Reading an antibody interface with a SiaC family protein

The starting design was an antibody Fv that sat against a largely helical surface of its target, a SiaC family regulatory phosphoprotein domain-containing protein from Bacteroidota. Every structure and every change in binding described here was computed, and none was checked by experiment.

Target sequence, possibly a single domain of the protein: MKSYSVNGTLVSPAVDFNIETRVLEISGYSRPENVRDFYFPLIQWLDDLNVFLVNNRSLNVSIEPFTFKFKFIYFNSSSAKFIYDIIIMLNNFQKDGFPMKIYWYYDADDDELREAGEELSDMANVPFFYVESKRE

Starting design: VH: QVQLVQSGAEVKKPGASVKVSCKASGYTLTSSYIHWVRQAPGQGLEWMGYIHLRSGRTKYNEKFKGKATMTSDTSASTAYMELSSLRSDDTAVYYCARGKTPLSELDYWGQGTTVTVSS VL: DIVMTQSPSTLSASVGDRVTITCKASQSVIYFLAWYQQKPGKAPKLLISDTDYRHSGVPSRFSGSGSGTEFTLTISSLQPDDFATYFCQQNLNGVATFGQGTKLEIK

Modelled complex:
């Protein structure tokens, strides 16, 4: 199972899914021209990770948590669907016995981003840790 | 070409069981969600649940818990649905359909399997 | 559970007509709504997802709109191949619910 990374652009997030550190991160702007082309590989990677962990449960006795960090500056409604899909998949990790801590970052002056995180958390019935970010 | 090919029509008596198969041809469907949807004669579509083909994780419509059992064989790229304790009102066409995510739309459909339950 | 109600149940129309089918949800589904076409004896075919995303190979005369609780499928100029039954579907929270269908018939 290999780590996964994608450089961010003005329209698409940066992705840093690190197996060694168990820190999975998506950050920046999400308004890609083809939202499916951007998000399906991420979803496939998370699916592969879940299957890998399940298939190696007896060999991997450590239950160190994964951390998933949502560090969006902005995301559009088409991206929100896939962000919600990701949240559902992360909850399935927890249901399979693999601890997953979910962090939602927002700037102190961005009430809309904080509220978007709360709405997604409520819709999925999955609790987040909310992290207030400073200016940059 | 990606296709979902289902097993043939079944005629069963009340109280019997039936197992419908859904084989993915083409490739890359082993990471997909296979949904089951039924359509009684002259009726609309009714979602029964899904199975994640590679992990075997399932989600059932509450209406079908205890009636339907969904399983998978990843090595054969095949999903199965077993209906138990059949009754005449289980007569329907049963479709399998593919979704790429838990919430995705159903972009590929099997041809349907007609299950007829008659005494 | 979210109830999806389509109107009309049956619609008679002629080739070249503009037709509109409505789907109402009992509670908000935001944008998570798809439209399917089904011909007799055939499996449904996905036309539109996420309210207005038309899939590859679907003719441009098909369009979707709406948000929240009310959604519309529009066919701008009806063709002979378009006489079928149409279903809407919500997929919020991993639970799918279909509308009861709208049968589009030749007038």
């Amino acid at each position: 199972m290999k780590s996964y990374s994608v450089n961010g652009t003005l329209v698409s997030p940066a992705v840093d899914f690190n197996i060694e550190t168990r820190v999975l991160e998506i950050s920046g702007y999400s308004r890609p021209e083809n939202v499916r082309d951007f998000y399906f590989p991420l979803i496939q990677w998370l699916d592969d990770l879940n299957v890998f962990l399940v298939n190696n449960r007896s060999l991997n006795v450590s239950i160190e948590p994964f951390t998933f960090k949502f560090k969006f500056i902005y995301f559009n409604s088409s991206s929100a669907k896939f962000i919600y899909d990701i949240i559902i998949m992360l909850n399935n990790f927890q249901k399979d016995g693999f601890p997953m801590k979910i962090y939602w970052y927002y700037d102190a002056d961005d009430d809309e981003l904080r509220e978007a995180g709360e709405e997604l958390s409520d819709m999925a019935n999955v609790p987040f840790f909310y992290v207030e970010s400073k200016r940059e | 070409q990606v296709q979902l090919v289902q097993s043939g029509a079944e005629v069963k008596k009340p109280g019997a069981s039936v197992k419908v198969s859904c084989k993915a041809s083409g490739y890359t469907l082993t990471s997909s969600y296979i949904h089951w949807v039924r359509q009684a004669p002259g009726q609309g579509l009714e979602w029964m649940g899904y199975i994640h083909l590679r992990s075997g994780r399932t989600k059932y419509n509450e209406k079908f818990k205890g009636k339907a059992t969904m399983t998978s064989d990843t090595s054969a790229s095949t999903a199965y649905m077993e209906l138990s304790s059949l009754r005449s009102d289980d007569t329907a066409v049963y479709y399998c359909a593919r979704g790429k995510t838990p919430l995705s739309e159903l972009d590929y459909w099997g041809q349907g399997t007609t299950v007829t339950v008659s005494s | 559970d979210i109830v999806m109600t389509q109107s009309p149940s049956t619609l008679s129309a002629s080739v070249g007509d503009r037709v509109t089918i409505t789907c109402k949800a009992s509670q908000s589904v935001i944008y998570f709504l798809a439209w399917y076409q089904q011909k007799p004896g055939k499996a449904p075919k996905l036309l539109i997802s996420d309210t207005d995303y038309r899939h590859s190979g679907v003719p441009s005369r098909f369009s979707g709109s709406g948000s929240g609780t009310e959604f519309t499928l529009t066919i701008s100029s009806l063709q002979p191949d378009d006489f079928a039954t149409y279903f809407c579907q919500q997929n919020l929270n991993g639970v799918a619910t279909f509308g009861q269908g709208t049968k589009l018939e030749i007038k």

Antibody residues carry H: for the heavy chain or L: for the light chain, and target residues have no prefix. Numbering runs sequentially along each chain.

In the starting model, CDR-H3 lay across a mostly hydrophobic patch. H:T101, H:P102 and H:L103 between them covered F40, I43, Y84, I88 and M89, along with the acidic D85. On one side, H:S31 hydrogen-bonded to Q44 and H:H52 to D47, while H:R54 formed salt bridges with D47 and D48, and H:R57 with D96. On the other, H:E105 and L:D50 paired with the basic R36 and K81, and further light-chain residues met S77, Y84 and M123.

The first mutant, L:F32H, gave a large predicted gain in binding. The phenylalanine in CDR-L1 had rested against K81 and Y84. Histidine kept the K81 contact and met D85 in place of Y84, forming a hydrogen bond, so a polar ring probably suited this charged spot better. The heavy chain adjusted too: among other shifts, H:Y33 gained a hydrogen bond to D47 and H:T101 lost its bond to D85. This mutant became the parent sequence, the basis for further mutation.

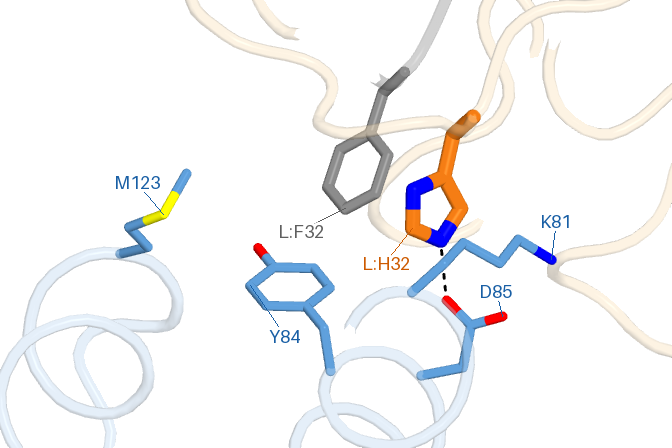
L:F32H beside K81, Y84, D85 and M123, with the old side chain in gray, the new one in orange and target residues in blue. Here and below, any dashes link polar atoms that lie close in one sampled model; some don't hold up in repeat predictions, and the text doesn't count them.

L:Y53F, in CDR-L2, produced a predicted loss and was dropped. Both rings lay against R36, so the contacts did not explain why removing the hydroxyl mattered.

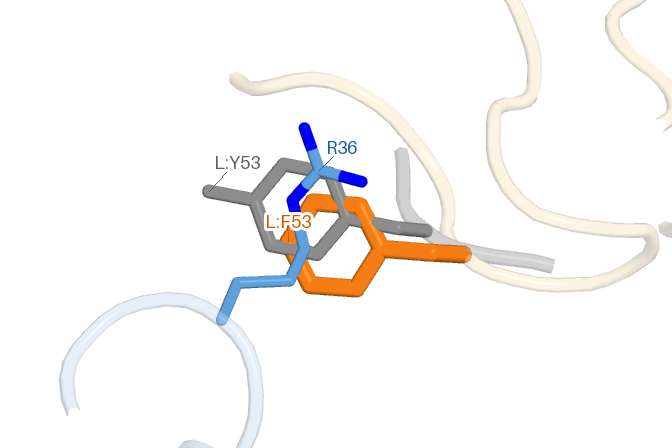
L:Y53F next to target residue R36.

With H:K100I, in CDR-H3, came a predicted gain. The lysine had only grazed Q44 in the parent sequence, whereas isoleucine settled against F40. A branched hydrocarbon is a natural partner for an aromatic ring, which may have outweighed the contact lost between H:H52 and V51. The mutation was carried forward.

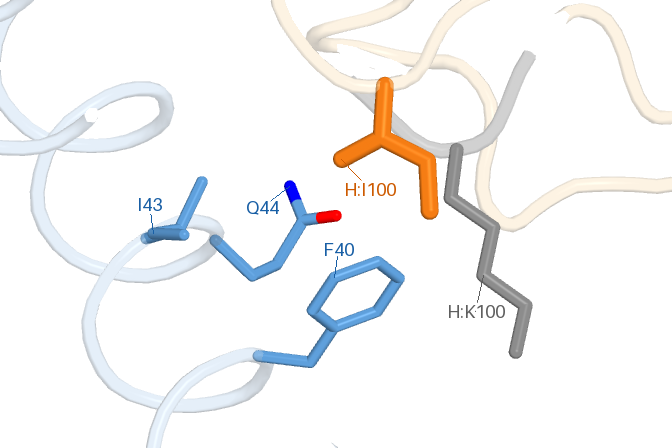
H:K100I with target residues F40, I43 and Q44.

H:S32R/H:S55H/L:S49L led to a predicted loss. In CDR-H1, arginine formed salt bridges with D47 and D48 where serine had made no lasting contact. In CDR-H2, histidine exchanged a contact with V54 for one with V51 and a hydrogen bond to N50. The framework leucine leaned on R36, which serine had only brushed. These apparently useful contacts did not account for the loss, and the parent sequence stood.

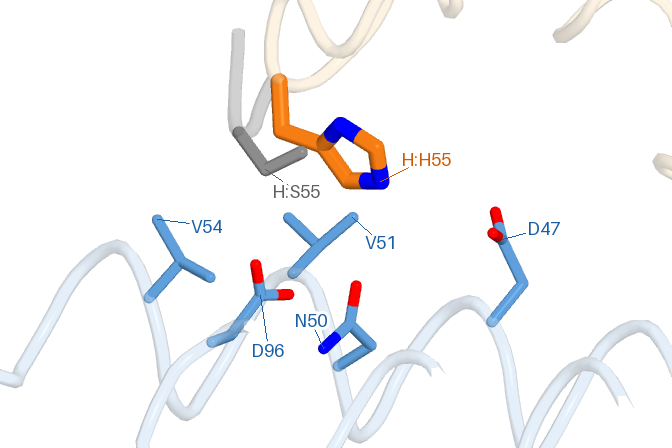
H:S55H among target residues D47, N50, V51, V54 and D96.

L:S49Q alone caused a large predicted loss. The framework serine had been just within reach of R36, and with glutamine the complex could not be modelled reliably. Both mutants with a larger residue here fared worse, which might reflect limited room, although the leucine had come with other mutations. Serine stayed.

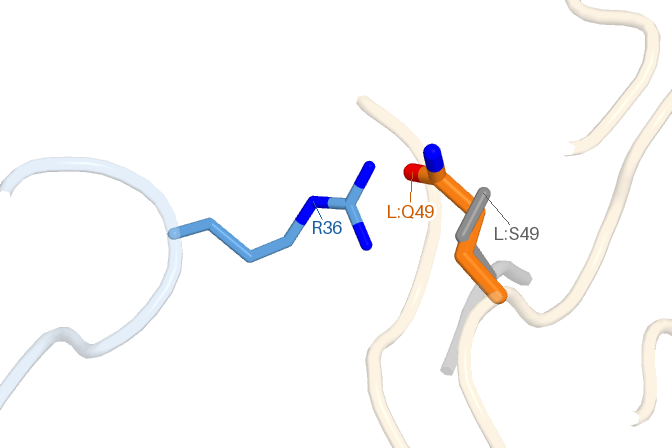
L:S49Q near target residue R36.

L:Y31E, in CDR-L1, left predicted binding essentially unchanged. Tyrosine had touched S77 and K81, and glutamate kept only K81, without forming a salt bridge. The ring and its S77 contact therefore seemed dispensable, but the mutant was not adopted.

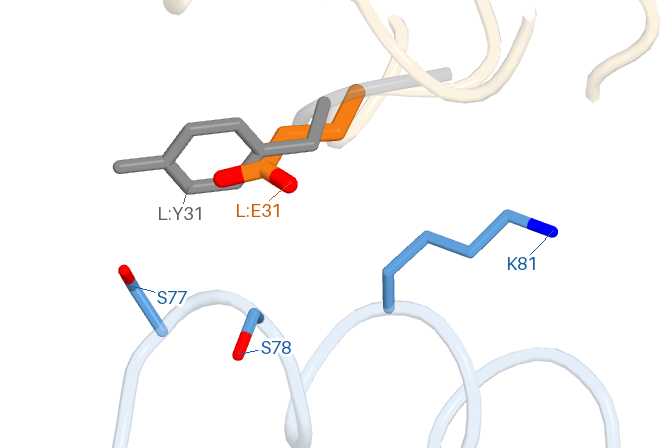
L:Y31E with target residues S77, S78 and K81.

A predicted loss followed H:S31G/H:R54L/L:Y53F. Glycine gave up the hydrogen bond that H:S31 made to D47 in the parent sequence and only skimmed Q44. Leucine in CDR-H2 lost the arginine's contact with V51, while L:F53 remained on R36, joined there by L:D50. Removing polar groups beside an acidic patch was a plausible cost, but L:Y53F had already been unfavorable alone, so the heavy-chain share was uncertain. None of the three was kept.

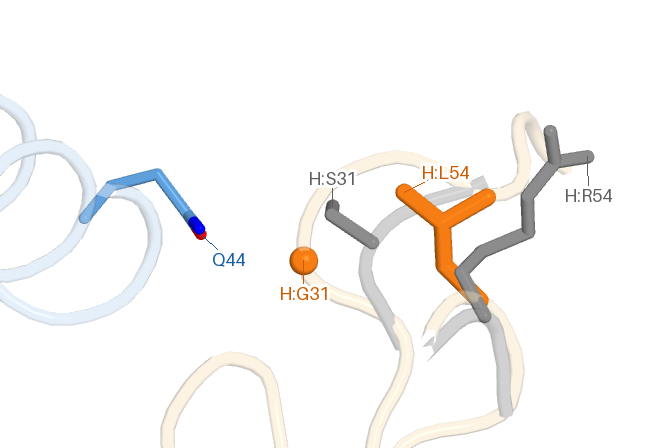
H:S31G/H:R54L near Q44, with the old binder laid onto the new pose.

For H:H52Y, in CDR-H2, the outcome was a large predicted loss. Histidine had hydrogen-bonded to D47, and the mutant had no dependable placement on the target. The longer tyrosine may not have fitted there, though no new contacts were available to test that idea. Histidine was retained.

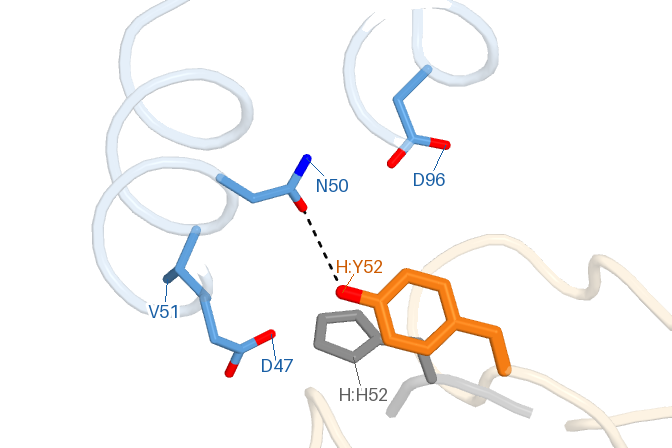
H:H52Y with target residues D47, N50, V51 and D96.

H:H52V/H:R57N/H:T101F also brought a large predicted loss and was discarded. In the parent sequence, H:H52 bonded to D47, H:R57 touched N92 and paired with D96, and H:T101 nestled against I43 and M89. The mutant gave no trustworthy model, so the removal of polar CDR-H2 contacts could not be separated from the added bulk in CDR-H3.

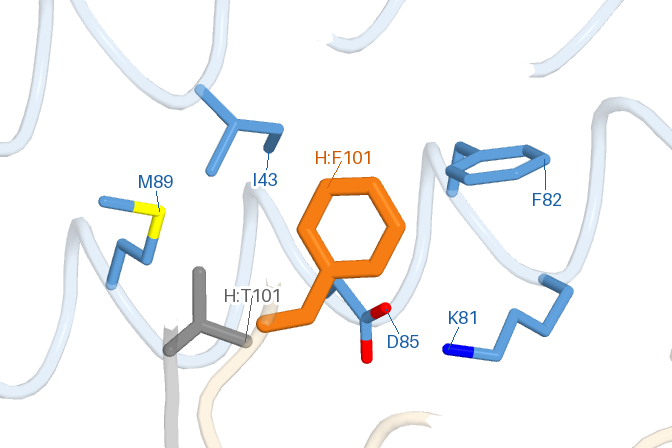
H:T101F among target residues I43, K81, F82, D85 and M89.

H:S32Y/H:L103F/L:Y31E yielded a predicted gain. In CDR-H3, leucine had contacted Y84, D85 and I88, and phenylalanine shifted this footprint to D85, I88 and M89. H:Y32, like the serine before it, made no persistent contact, and L:E31 again kept K81 while losing S77. Better filling of the hydrophobic patch by the larger ring was a reasonable inference, especially as L:Y31E had been neutral alone, but an indirect effect of H:S32Y remained possible. All three entered the parent sequence.

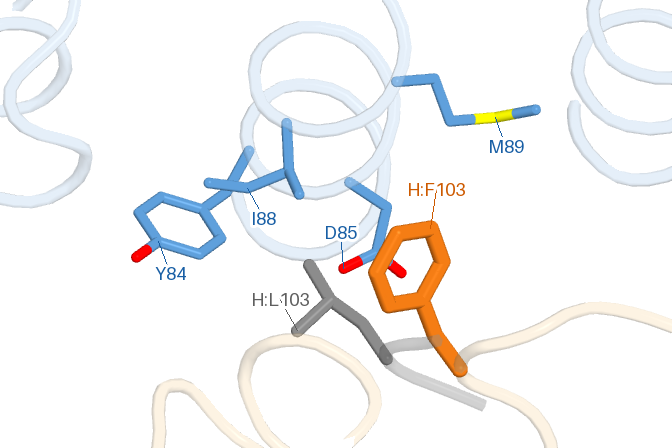
H:L103F against target residues Y84, D85, I88 and M89.

H:S31N/H:F103G/L:I30T suffered a large predicted loss. H:S31 had been hydrogen-bonded to Q44 and D48, H:F103 had covered D85, I88 and M89, and L:I30 in CDR-L1 had lain against Y84 and M123. The mutant could not be positioned with confidence. Stripping hydrophobic surface from both chains was a likely cause, though no single mutation could be blamed, and the set was rejected.

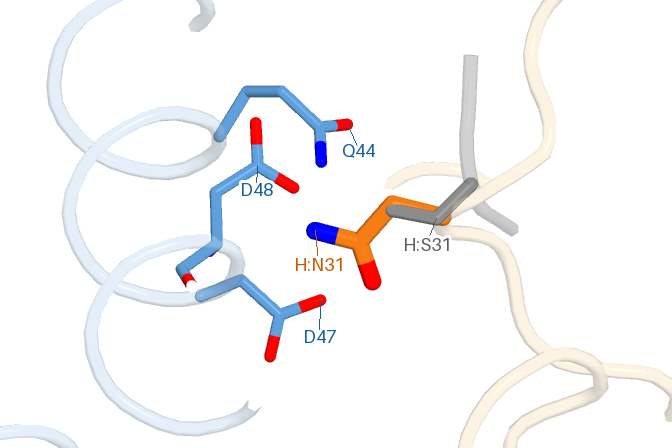
H:S31N near Q44, D47 and D48, with the mutant laid onto the earlier design's pose.

L:H32K resulted in a predicted loss. Lysine still touched K81 and replaced the histidine's hydrogen bond and packing at D85 with a salt bridge. However, L:D50 lost its own salt bridge to K81, even as L:I30 came into contact with that residue. A positive charge so close to K81 may have disturbed the local pairing, so that histidine, polar but usually neutral, suited the site better than lysine or phenylalanine. L:H32 remained.

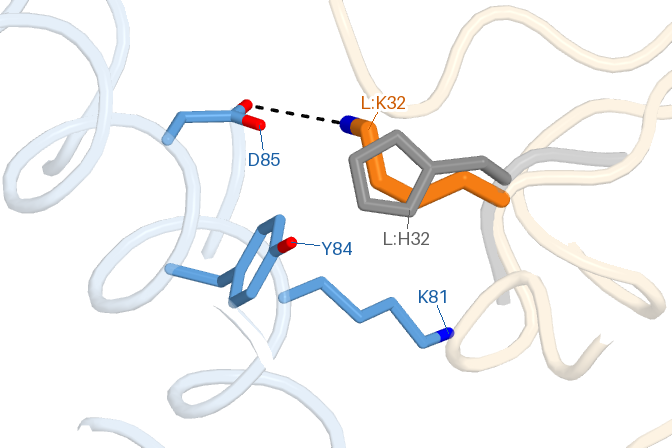
L:H32K beside target residues K81, Y84 and D85.

H:Y33F/H:R57K/H:T101V showed a large predicted loss. Without its hydroxyl, the CDR-H1 ring lost the hydrogen bond to D47 and most of its contact there. H:K57 paired with D96 where arginine had bonded to N50, and H:V101 held I43 but released F40. New contacts from H:S31 to D47 and L:D50 to R36 evidently did not compensate. Three conservative substitutions were thus costly together, and none was carried forward.

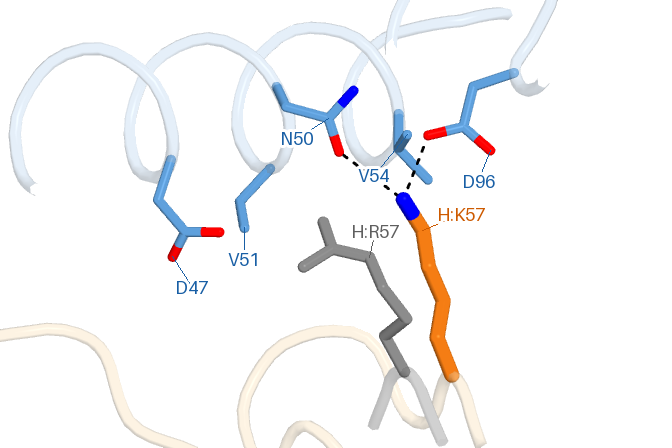
H:R57K with target residues D47, N50, V51, V54 and D96.

The prediction for H:Y33I/L:E31Y/L:H32N was a large loss. These mutations replaced the side chains that hydrogen-bonded to D47 (H:Y33) and D85 (L:H32), as well as the glutamate resting on K81, and no reliable bound structure emerged. Since tyrosine and glutamate had earlier been interchangeable at L:31, suspicion fell mainly on the other two mutations. The parent sequence was unchanged.

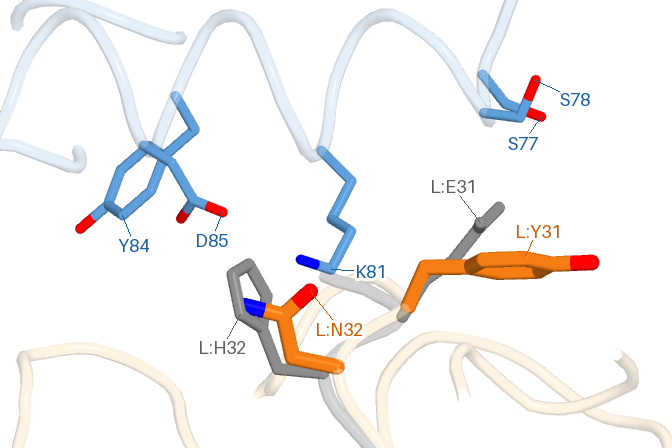
L:E31Y/L:H32N near S77, S78, K81, Y84 and D85, with the mutant laid onto the earlier design's pose.

H:R54K/L:R54L/L:N91Y delivered a predicted gain and became the parent sequence. H:K54 preserved the arginine's salt bridge to D48. Position L:54, in CDR-L2, had no stable contact before or after, and L:Y91, in CDR-L3, just reached K81 where asparagine had not engaged the target. Such small differences in contact neither explained the gain nor showed which mutation supplied it.

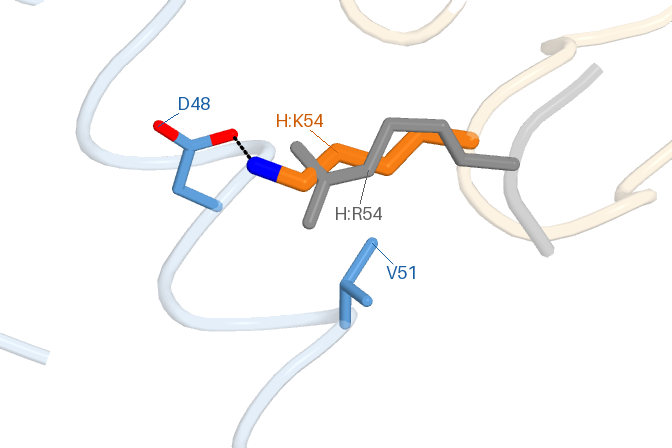
H:R54K beside target residues D48 and V51.

On its own, H:Y33I gave a predicted loss and was not kept. Tyrosine had both lain against D47 and hydrogen-bonded to it, whereas isoleucine had no consistent contact with the target. New hydrogen bonds from H:H52 to D47 and from the H:T30 backbone to Q44 did not make up the difference. The tyrosine's reach and hydroxyl probably mattered, in keeping with both combined mutants that had replaced it.

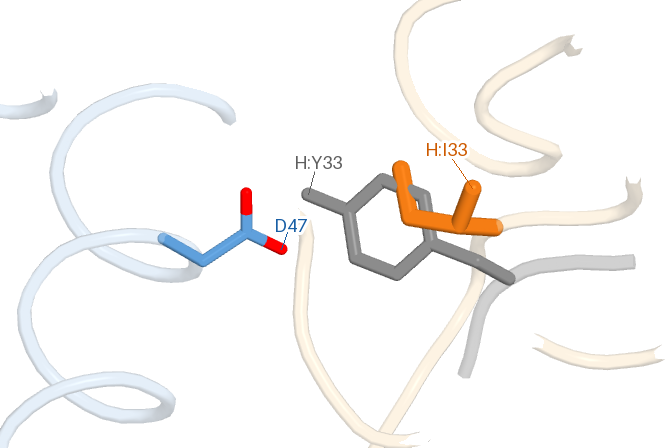
H:Y33I next to target residue D47.

H:S55G/H:F103V/L:Y91Q incurred a large predicted loss and was set aside. Valine retained D85 but no longer reached I88 or M89, while the other two mutations removed faint contacts with V51 and K81, respectively. Packing on D47, F40 and Y84 also thinned elsewhere, despite new polar contacts to D96, R36 and Y84. Uncovering the hydrophobic patch was the most plausible explanation, although H:F103V was not tested alone.

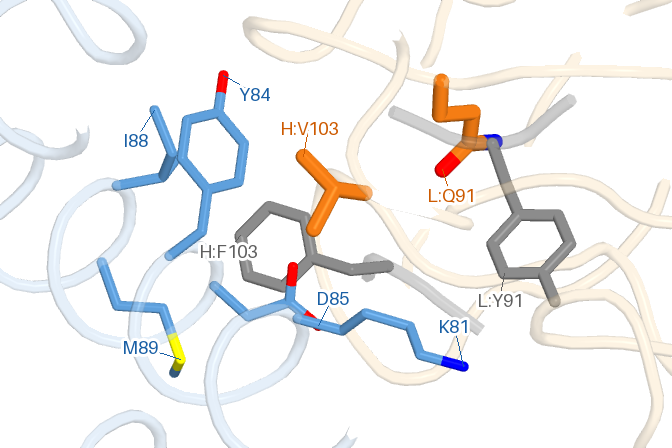
H:F103V/L:Y91Q with target residues K81, Y84, D85, I88 and M89.

The best design overall was therefore the parent sequence carrying H:S32Y/H:R54K/H:K100I/H:L103F and L:Y31E/L:F32H/L:R54L/L:N91Y. It showed a large predicted gain over the starting design, and its interface was modelled with confidence.

Final design: VH: QVQLVQSGAEVKKPGASVKVSCKASGYTLTSYYIHWVRQAPGQGLEWMGYIHLKSGRTKYNEKFKGKATMTSDTSASTAYMELSSLRSDDTAVYYCARGITPFSELDYWGQGTTVTVSS VL: DIVMTQSPSTLSASVGDRVTITCKASQSVIEHLAWYQQKPGKAPKLLISDTDYLHSGVPSRFSGSGSGTEFTLTISSLQPDDFATYFCQQYLNGVATFGQGTKLEIK

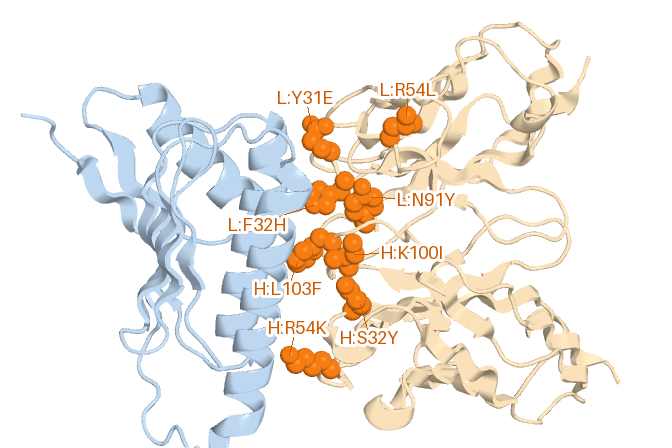
The whole final complex, with the target in pale blue, the binder in pale orange and side chains that differ from the start as orange spheres.

Taken together, the predictions favored a binder with hydrophobic packing flanked by well-placed polar groups. H:F103 covered D85, I88 and M89, the small H:T101 sat on F40 and I43, and isoleucine was preferred to lysine at H:100. L:I30, L:L92 and L:N93 surrounded Y84. The polar choices best supported by single mutations were tyrosine at H:33, bonding to D47, and histidine at L:32, bonding to D85. Around them, the final model placed the basic H:K54 opposite D48, H:R57 at N50, the acidic H:E105 and L:D50 opposite R36, and L:D50 also opposite K81, with L:Y53 lying against R36.

The predictions disfavored lysine at L:32, tyrosine at H:52, glutamine at L:49, replacement of H:Y33 and removal of the L:Y53 hydroxyl. They also went against every combination that shrank H:F103 or altered H:T101. An added salt bridge was no guarantee of a predicted gain, and the favored designs kept the hydrophobic patch covered while offering D47 and D85 hydrogen bonds from polar rings.